Client: What surface of the target does this binder cover?

Consultant: It lies across a helix, a neighbouring strand and nearby loops of the glycine betaine/proline transport system substrate-binding protein from Actinomycetes. The patch mixes nonpolar side chains with several acidic ones. Every structure and binding effect we discuss is computed, not measured.

Client: Here is the target sequence: MRKSTLTLLAGLAASGLVLAGCGDDDNGGGSADGESSGSGGSGGGAEVQTIGDVDSAACDPADGDAELPDAEGTGDDETALTIGVFSGWDENYVVAELAKVALEEQGYTVEFEELEAGPAYTGAAQGDIDVVMDAWLPNTHASYIEQFGDDLEDVGCWFDEGFLTIAVNADSPAQSLADLGDQADAYGNRLVGIEPGAGLTTTTQDEVIPTYGLEDWDFPTSSSPAMLAELDSAMAAGDDIAVTLWHPHWAYAAYDIRDLEDPEGALGEAERLYSLGRPGFHEEFPNAAQLIRNLYLSNEQLLEIEDLMVVQNNREDNAGAVSQWLDANPDFVTNWRAGTLT

And here is the starting minibinder, 91 residues long: MSKLRSMTAGELIELFLENFSILKKKGLDKGFSDKDVNDFINIFYLGVMIDGAEQLDAKKFYEKYKDFLPDMSLEKVEKLFNIFTDELKKQ

A model of the two together, with the target as the first chain:
């Protein structure tokens, strides 16, 4: 990531209005709760739910886990898989690379489509992408589920404690979001965001900023790498900085930063990270879907892989970082295929 | 082109996303790599979200966003830009 590139874009404040327009095509208006009976299937086959019909706050990562069938090769008729990866979100690179390694060992061919969230969700809903794996539910990506929730198939959650933050250097003057406005001079009246299409960005614009009276602050958005480069520069210079961030994230180990308290709860509660399949995903890839559904990572495991991938390898060998972690954790793949990850 | 330039940023984003599959296929059919098409998609999407119709000029788009597209020449950017805007005009 290049610091000079980030400086040029820091002055381009994004309009949050565009993202709201992007999410206005709510296909779910007539389809909400159509399959919410809860009585389950009538037997005789796999029951597939669209994510719009799921209480996503209640996801148990172990739910629906099952031992993969013994099969020569993949056991699926289709073996070429495309995973959509949300550009710049490192937990997505981790979970996608894990899935790629495990699927390819079974005989699939896996390709990544690295896209911004809006295009990636759209590509999945239109069938150009088979699965996305970093859907933050129920709140952070609510607008995408309102738009695409009747099209996308629930493939389970793989992580159960994702949450949004506003982070500062640890020695900075503010302790909470309620203090931040009174400390504007220290932070240059500036809160550094990430991509305009990120739920973190819309939550910050629509909930945090009005809740804490930060409307007069500059809120530049561009990309997650741009935010991280500004954080890196500020930490090296000894400057105070406020950024939008999230847990889990390698940055908390790499930099002496901390979260501001959110006394009004404007950033929301901890969330589930979901895998979502295109229409027909379970039908065409039943064994791949089961493998993806079986996946679970603890906070410690996710951060260990992020550290290898980002901090140790500088994102230059994601497959190698994941393979190294799997070699050091040999029971993980066994439990994953058995449907017994905890 | 005047139709696209009269649209709001939200209308342009909606039109772009409705035609995502066609746009990506057109870029690939013209021989661009998957990476080049995805990088362009991402930055075109970002540019419309930030600037709306003001970025419906290939040279302005390139000058503003070229640092996000370090592996793409002006020539590549102009070709993809024209492929995308020509298709969007057809809607």
């Amino acid at each position: 990531m290049r610091k000079s590139t980030l400086t040029l874009l820091a002055g381009l404040a994004a309009s949050g209005l565009v993202l709201a327009g992007c999410g206005d095509d709510d296909n779910g208006g007539g389809s909400a709760d159509g399959e919410s009976s809860g009585s389950g299937g009538s037997g005789g086959g796999a029951e597939v739910q669209t994510i719009g019909d799921v209480d996503s706050a209640a996801c148990d990562p172990a739910d629906g886990d099952a031992e993969l069938p013994d099969a020569e090769g993949t056991g699926d008729d289709e073996t070429a898989l495309t995973i959509g990866v949300f550009s710049g979100w490192d937990e997505n690179y981790v979970v996608a690379e894990l899935a790629k390694v495990a699927l390819e060992e079974q005989g699939y061919t896996v390709e990544f489509e690295e896209l911004e969230a809006g295009p990636a969700y759209t590509g999945a809903a239109q069938g150009d992408i088979d699965v996305v794996m970093d859907a933050w539910l129920p709140n952070t990506h609510a607008s995408y589920i309102e738009q695409f929730g009747d099209d996308l198939e629930d493939v389970g959650c793989w992580f159960d404690e994702g949450f949004l933050t506003i982070a500062v250097n640890a020695d900075s003057p503010a302790q909470s979001l309620a203090d931040l406005g009174d400390q504007a001079d220290a932070y240059g009246n500036r809160l550094v965001g990430i991509e305009p299409g990120a739920g973190l960005t819309t939550t910050t614009q629509d909930e945090v900023i009005p809740t804490y009276g930060l409307e007069d602050w500059d809120f530049p958005t561009s990309s997650s790498p741009a935010m991280l480069a500004e954080l890196d520069s500020a930490m090296a210079a000894g400057d105070d900085i406020a950024v939008t961030l999230w847990h889990p994230h390698w940055a908390y180990a790499a930099y002496d930063i901390r979260d501001l308290e959110d006394p009004e709860g404007a950033l929301g509660e901890a969330e589930r990270l979901y895998s979502l399949g295109r229409p027909g995903f379970h039908e065409e890839f039943p064994n791949a879907a089961q493998l993806i559904r079986n996946l679970y990572l603890s906070n410690e495991q996710l951060l260990e892989i992020e550290d290898l991938m980002v901090v140790q390898n500088n994102r230059e060998d994601n497959a190698g970082a994941v393979s190294q972690w799997l070699d050091a954790n040999p029971d993980f793949v066994t439990n994953w295929r058995a449907g017994t990850l905890t | 082109m005047s139709k696209l330039r009269s649209m709001t940023a939200g209308e342009l984003i909606e039109l772009f996303l409705e035609n995502f599959s066609i746009l990506k296929k057109k870029g690939l059919d013209k021989g661009f790599s998957d990476k080049d098409v995805n990088d362009f998609i991402n930055i075109f999407y970002l540019g419309v979200m930030i600037d709306g119709a003001e970025q419906l000029d290939a040279k302005k788009f390139y000058e503003k966003y070229k640092d996000f597209l370090p592996d793409m020449s002006l020539e590549k950017v102009e070709k993809l830009f024209n492929i995308f805007t020509d298709e969007l005009k057809k809607q």

Should I expect A9D to boost binding?

Consultant: No, expect a steep decline. Binder Ala9, in helix 2, has no steady contact with the target, yet with aspartate there the binder cannot be placed reliably. The contacts don't explain this, though aspartate is a poor helix former and may disturb the fold. The starting design remains the reference, meaning the best design so far, on which each step builds.

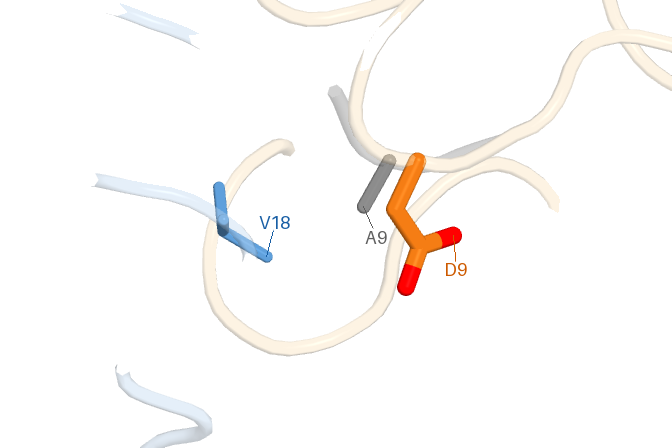
A9D laid onto the earlier pose near target Val18, with the old side chain gray, the new one orange and target residues blue. Dashes in these pictures mark polar contacts in a single prediction; a bond that most other predictions lack is treated as absent in the text.

Client: True or false: with G10E, the binder no longer binds the target as well as the reference.

Consultant: False; it is predicted to bind better. Neither glycine nor glutamate at this helix 2 position keeps a contact with the target, but the pose shifts. Replacing a flexible glycine may steady the helix. G10E is carried forward.

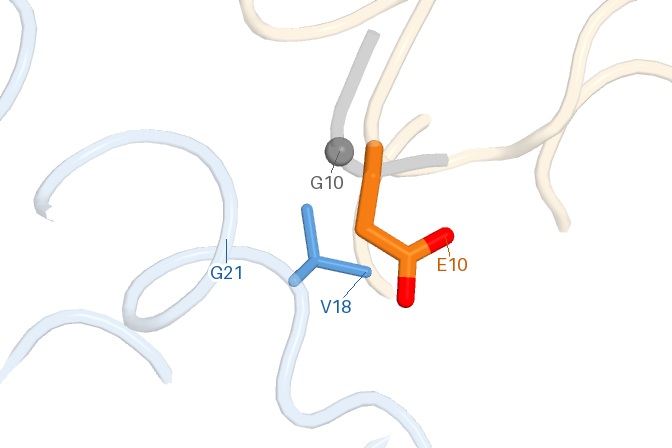
G10E, shown with target Val18 and Gly21.

Client: Is binding worse or better with D34Y?

Consultant: Far worse, by prediction. Binder Asp34, in helix 3, sits close to the like charge of target Glu113. Tyrosine would remove that repulsion, but no dependable binding arrangement emerges. Its large ring may be hard to accommodate here. Asp34 stays.

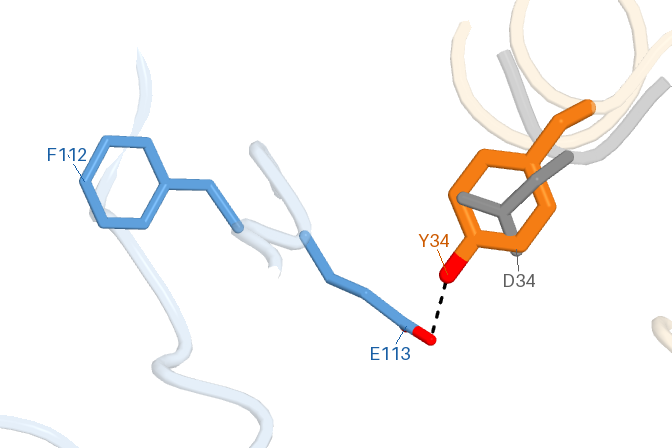
D34Y, shown with target Phe112 and Glu113.

Client: Should I expect F20H to strengthen binding?

Consultant: No, expect a large drop. Binder Phe20, in helix 2, rests against target Leu115, Pro119 and Gly123, and with histidine the complex becomes uncertain. A smaller, more polar ring is probably a poor cover for this nonpolar patch, so phenylalanine is kept.

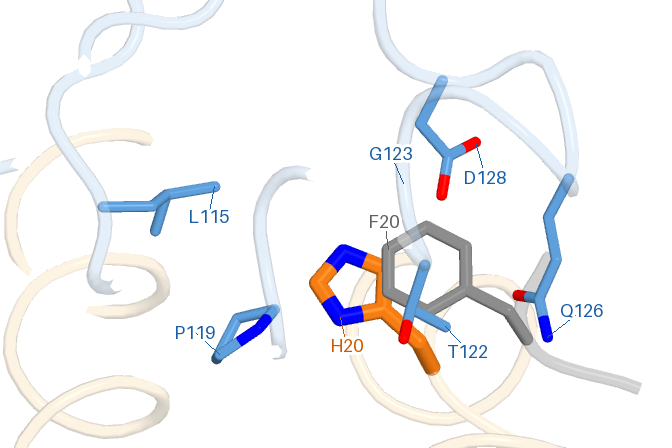
F20H, shown with target Leu115, Pro119, Thr122, Gly123, Gln126 and Asp128.

Client: True or false: S21H leaves the binder weaker than the reference.

Consultant: False; it should bind about as well. Binder Ser21, in helix 2, hydrogen bonds to target Gln126 and Asp128, while histidine keeps only the Gln126 bond. The pose shifts, and binder Ile41 loses touch with target Leu115. These losses seem tolerable, but with no gain, serine stays.

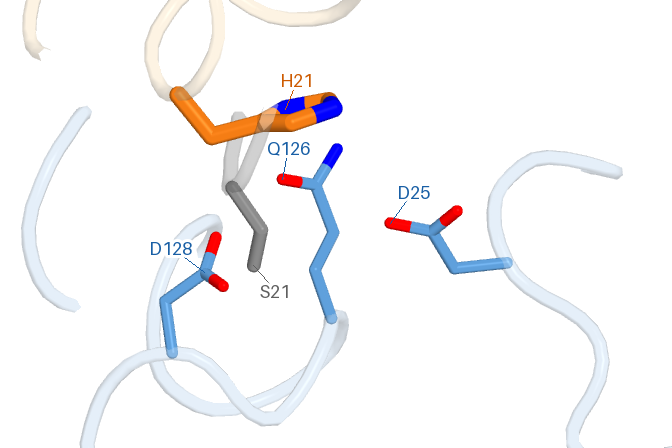
S21H, shown with target Asp25, Gln126 and Asp128.

Client: Does F16W make binding worse or better?

Consultant: Much worse in the predictions. Binder Phe16, in helix 2, only grazes target Pro119, and the tryptophan variant finds no convincing position on the target. The bigger ring may crowd the interface or the binder's own core. The substitution is dropped.

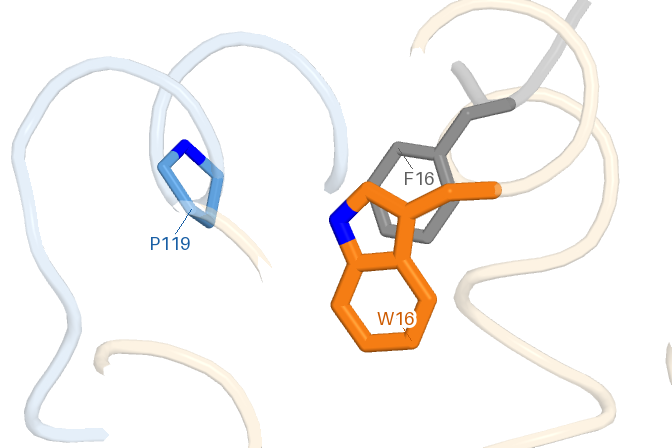
F16W, shown with target Pro119.

Client: Should I expect a boost from N42S?

Consultant: No, expect a sharp decline. Binder Asn42, in helix 3, hydrogen bonds to the backbone of target Glu114 and Glu116 and lies against Leu115 and Glu116. With serine, the binder has no reliable placement. Serine is probably too short to stand in for an amide that can both donate and accept bonds along that backbone. Asn42 is retained.

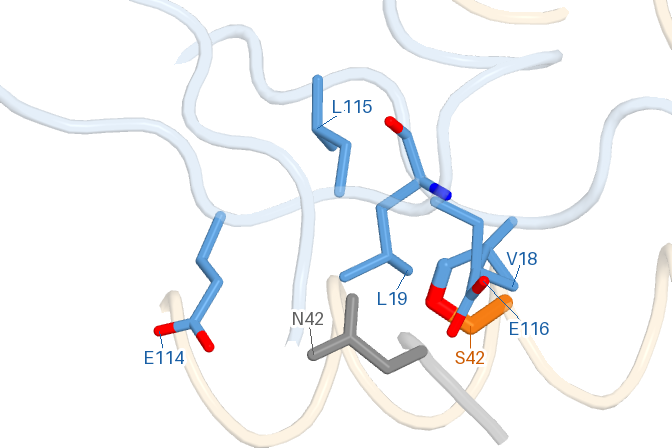
N42S, shown with target residues including Glu114, Leu115 and Glu116.

Client: True or false: with D51L, the binder no longer holds the target as well.

Consultant: True, it is predicted to bind far less well. Binder Asp51, in helix 3, has no lasting target contact, yet leucine leaves the docking in doubt. The contacts offer no reason; perhaps the binder's fold depends on a polar group here. The reference is unchanged.

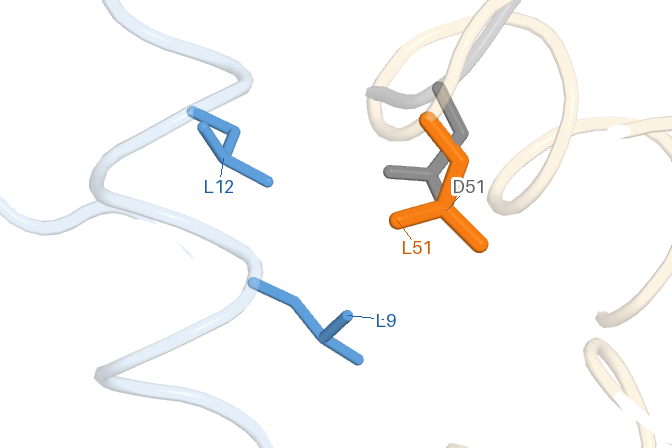
D51L laid onto the earlier pose, with target Leu9 and Leu12.

Client: Is binding worse or better with F68E?

Consultant: Better, as modelled. At this step, neither residue at position 68, in binder helix 4, touches the target steadily. However, the pose shifts and binder Ile50 comes to rest on target Pro196. That added nonpolar contact may account for the gain. The reference now carries G10E/F68E.

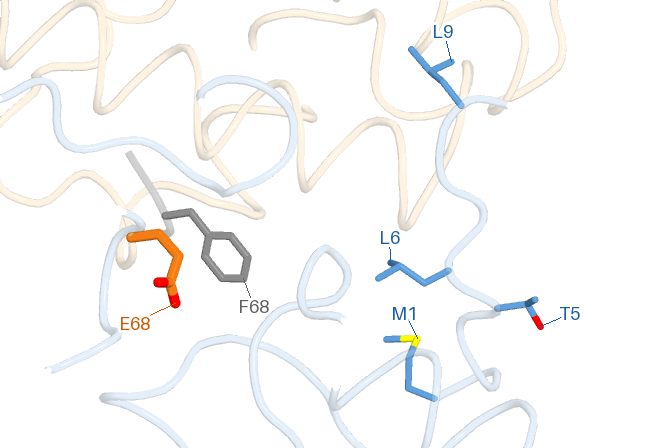
F68E, shown with target Met1, Thr5, Leu6 and Leu9.

Client: Should I expect N38F to improve binding?

Consultant: No, expect little change. Binder Asn38, in helix 3, hydrogen bonds to target Glu113 and leans on Leu115. Phenylalanine gives up the bond and spreads over target Glu113, Leu115, Asp128 and Ile129.

Its neighbours adjust too. Binder Phe20 trades target Leu115 for Thr122 and Asp128, and binder Lys24 swaps its salt bridge to Glu113 for packing against Asp128. Binder Asp34 is no longer close to Glu113. Added packing and reduced repulsion seem to offset the lost polar bonds, and Asn38 stays.

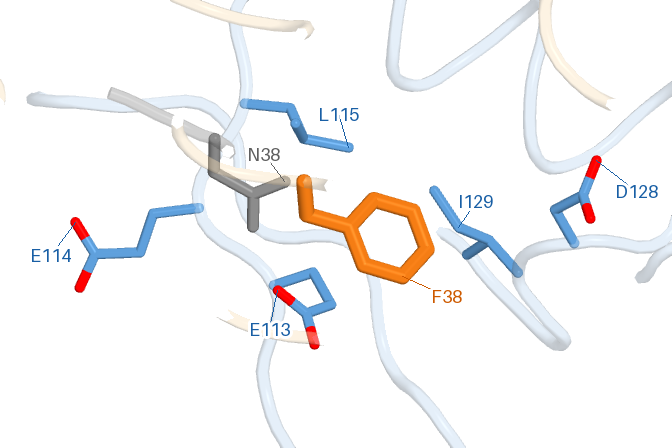
N38F, shown with target Glu113, Glu114, Leu115, Asp128 and Ile129.

Client: True or false: E18Q binds less well than the reference.

Consultant: False; computed binding is about the same. Binder Glu18, in helix 2, just brushes target Gln126, and glutamine does likewise despite a shift in pose. The charge appears to matter little here, and the substitution is not kept.

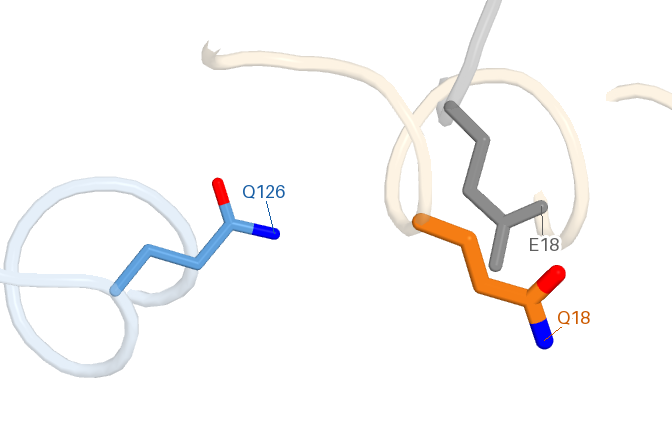
E18Q, shown with target Gln126.

Client: With L69Y, is binding worse or better?

Consultant: Far better, according to the predictions. Binder Leu69 lies in a loop without a steady target contact, whereas tyrosine lightly touches target Ser87 and Glu116. The pose shifts and contacts form elsewhere: binder Phe20 meets target Asp128, binder Ile50 meets target Ser222, and binder Glu68 hydrogen bonds to target Ser223. The gain probably owes more to this wider fit than to the tyrosine's own light touch. L69Y joins the reference.

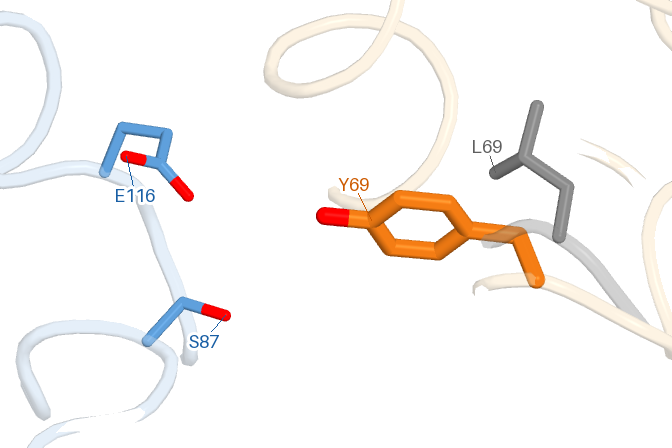
L69Y with the old binder laid onto the new pose, beside target Ser87 and Glu116.

Client: Should I expect E18R to boost binding?

Consultant: No, expect no real change. Arginine replaces binder Glu18's glancing contact with a backbone hydrogen bond to target Gln126. Negative, neutral and positive side chains all fare alike here, which suggests an exposed rim where water competes for such bonds. Glu18 stays.

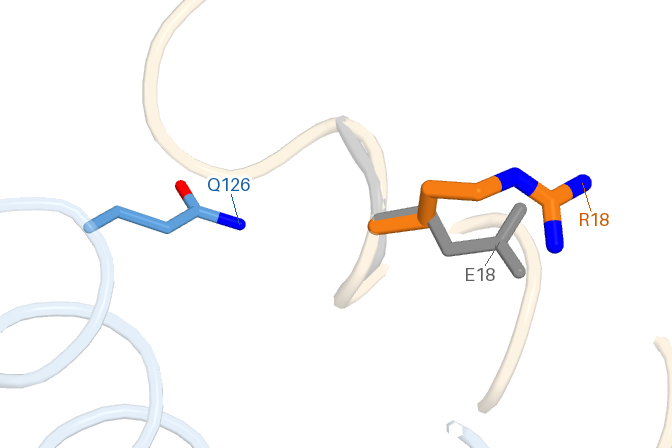
E18R with the old binder laid onto the new pose, beside target Gln126.

Client: True or false: with D34H, binding falls short of the reference.

Consultant: False; it is expected to bind about as well. Histidine turns binder Asp34's like-charge approach to target Glu113 into a hydrogen bond. That sounds favorable, but the outcome suggests that neither the repulsion nor the bond counts for much. It also implies that tyrosine's trouble lay in its own size or chemistry, since aspartate can be replaced. The reference stands.

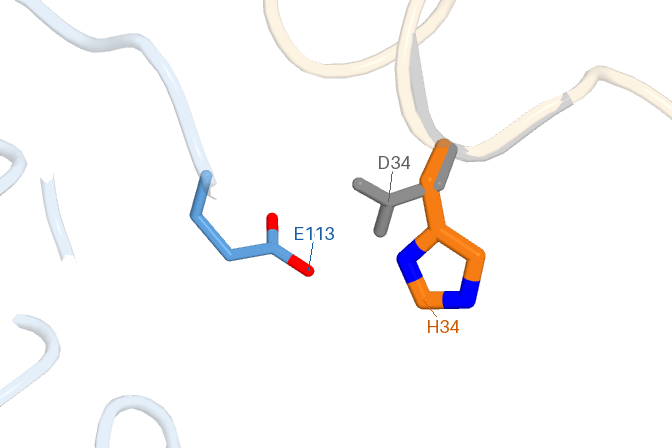
D34H with the old binder laid onto the new pose, beside target Glu113.

Client: Which design comes out best overall?

Consultant: The one carrying G10E/F68E/L69Y, which has a confidently modelled interface and is predicted to bind far better than the start. Its sequence is: MSKLRSMTAEELIELFLENFSILKKKGLDKGFSDKDVNDFINIFYLGVMIDGAEQLDAKKFYEKYKDEYPDMSLEKVEKLFNIFTDELKKQ

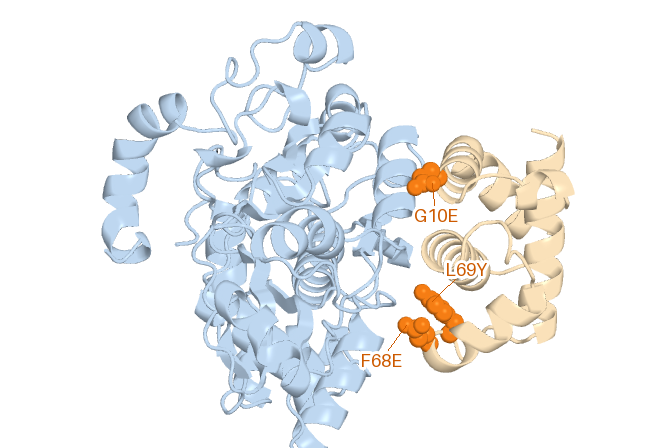
The whole final complex, with the target pale blue, the binder pale orange and the G10E/F68E/L69Y side chains as orange spheres.

Client: So what does this target want from a binder?

Consultant: The predictions favor a nonpolar centre, with binder Leu17, Phe20, Ile41 and Tyr45 covering the area around target Leu115, Pro119 and Thr122. Binder Leu46, Met49 and Ile50 form a second nonpolar cluster on target Pro196. Of these, only Phe20 is tested by substitution, and it fares far better than histidine.

Among the binder's polar contacts, they favor an amide at 42 that reaches the target backbone. Ser21 and Asn38 add hydrogen bonds and Lys24 a salt bridge, but some of these can be traded away, and positions 18, 21 and 38 tolerate the substitutions tried. Outside the centre, the predictions favor glutamate at 10 and 68 and tyrosine at 69, apparently through how the binder sits.

They argue against histidine at 20, serine at 42, tryptophan at 16 and tyrosine at 34. They also disfavor aspartate at 9 and leucine at 51, so a binder position with no steady target contact is not necessarily free to change.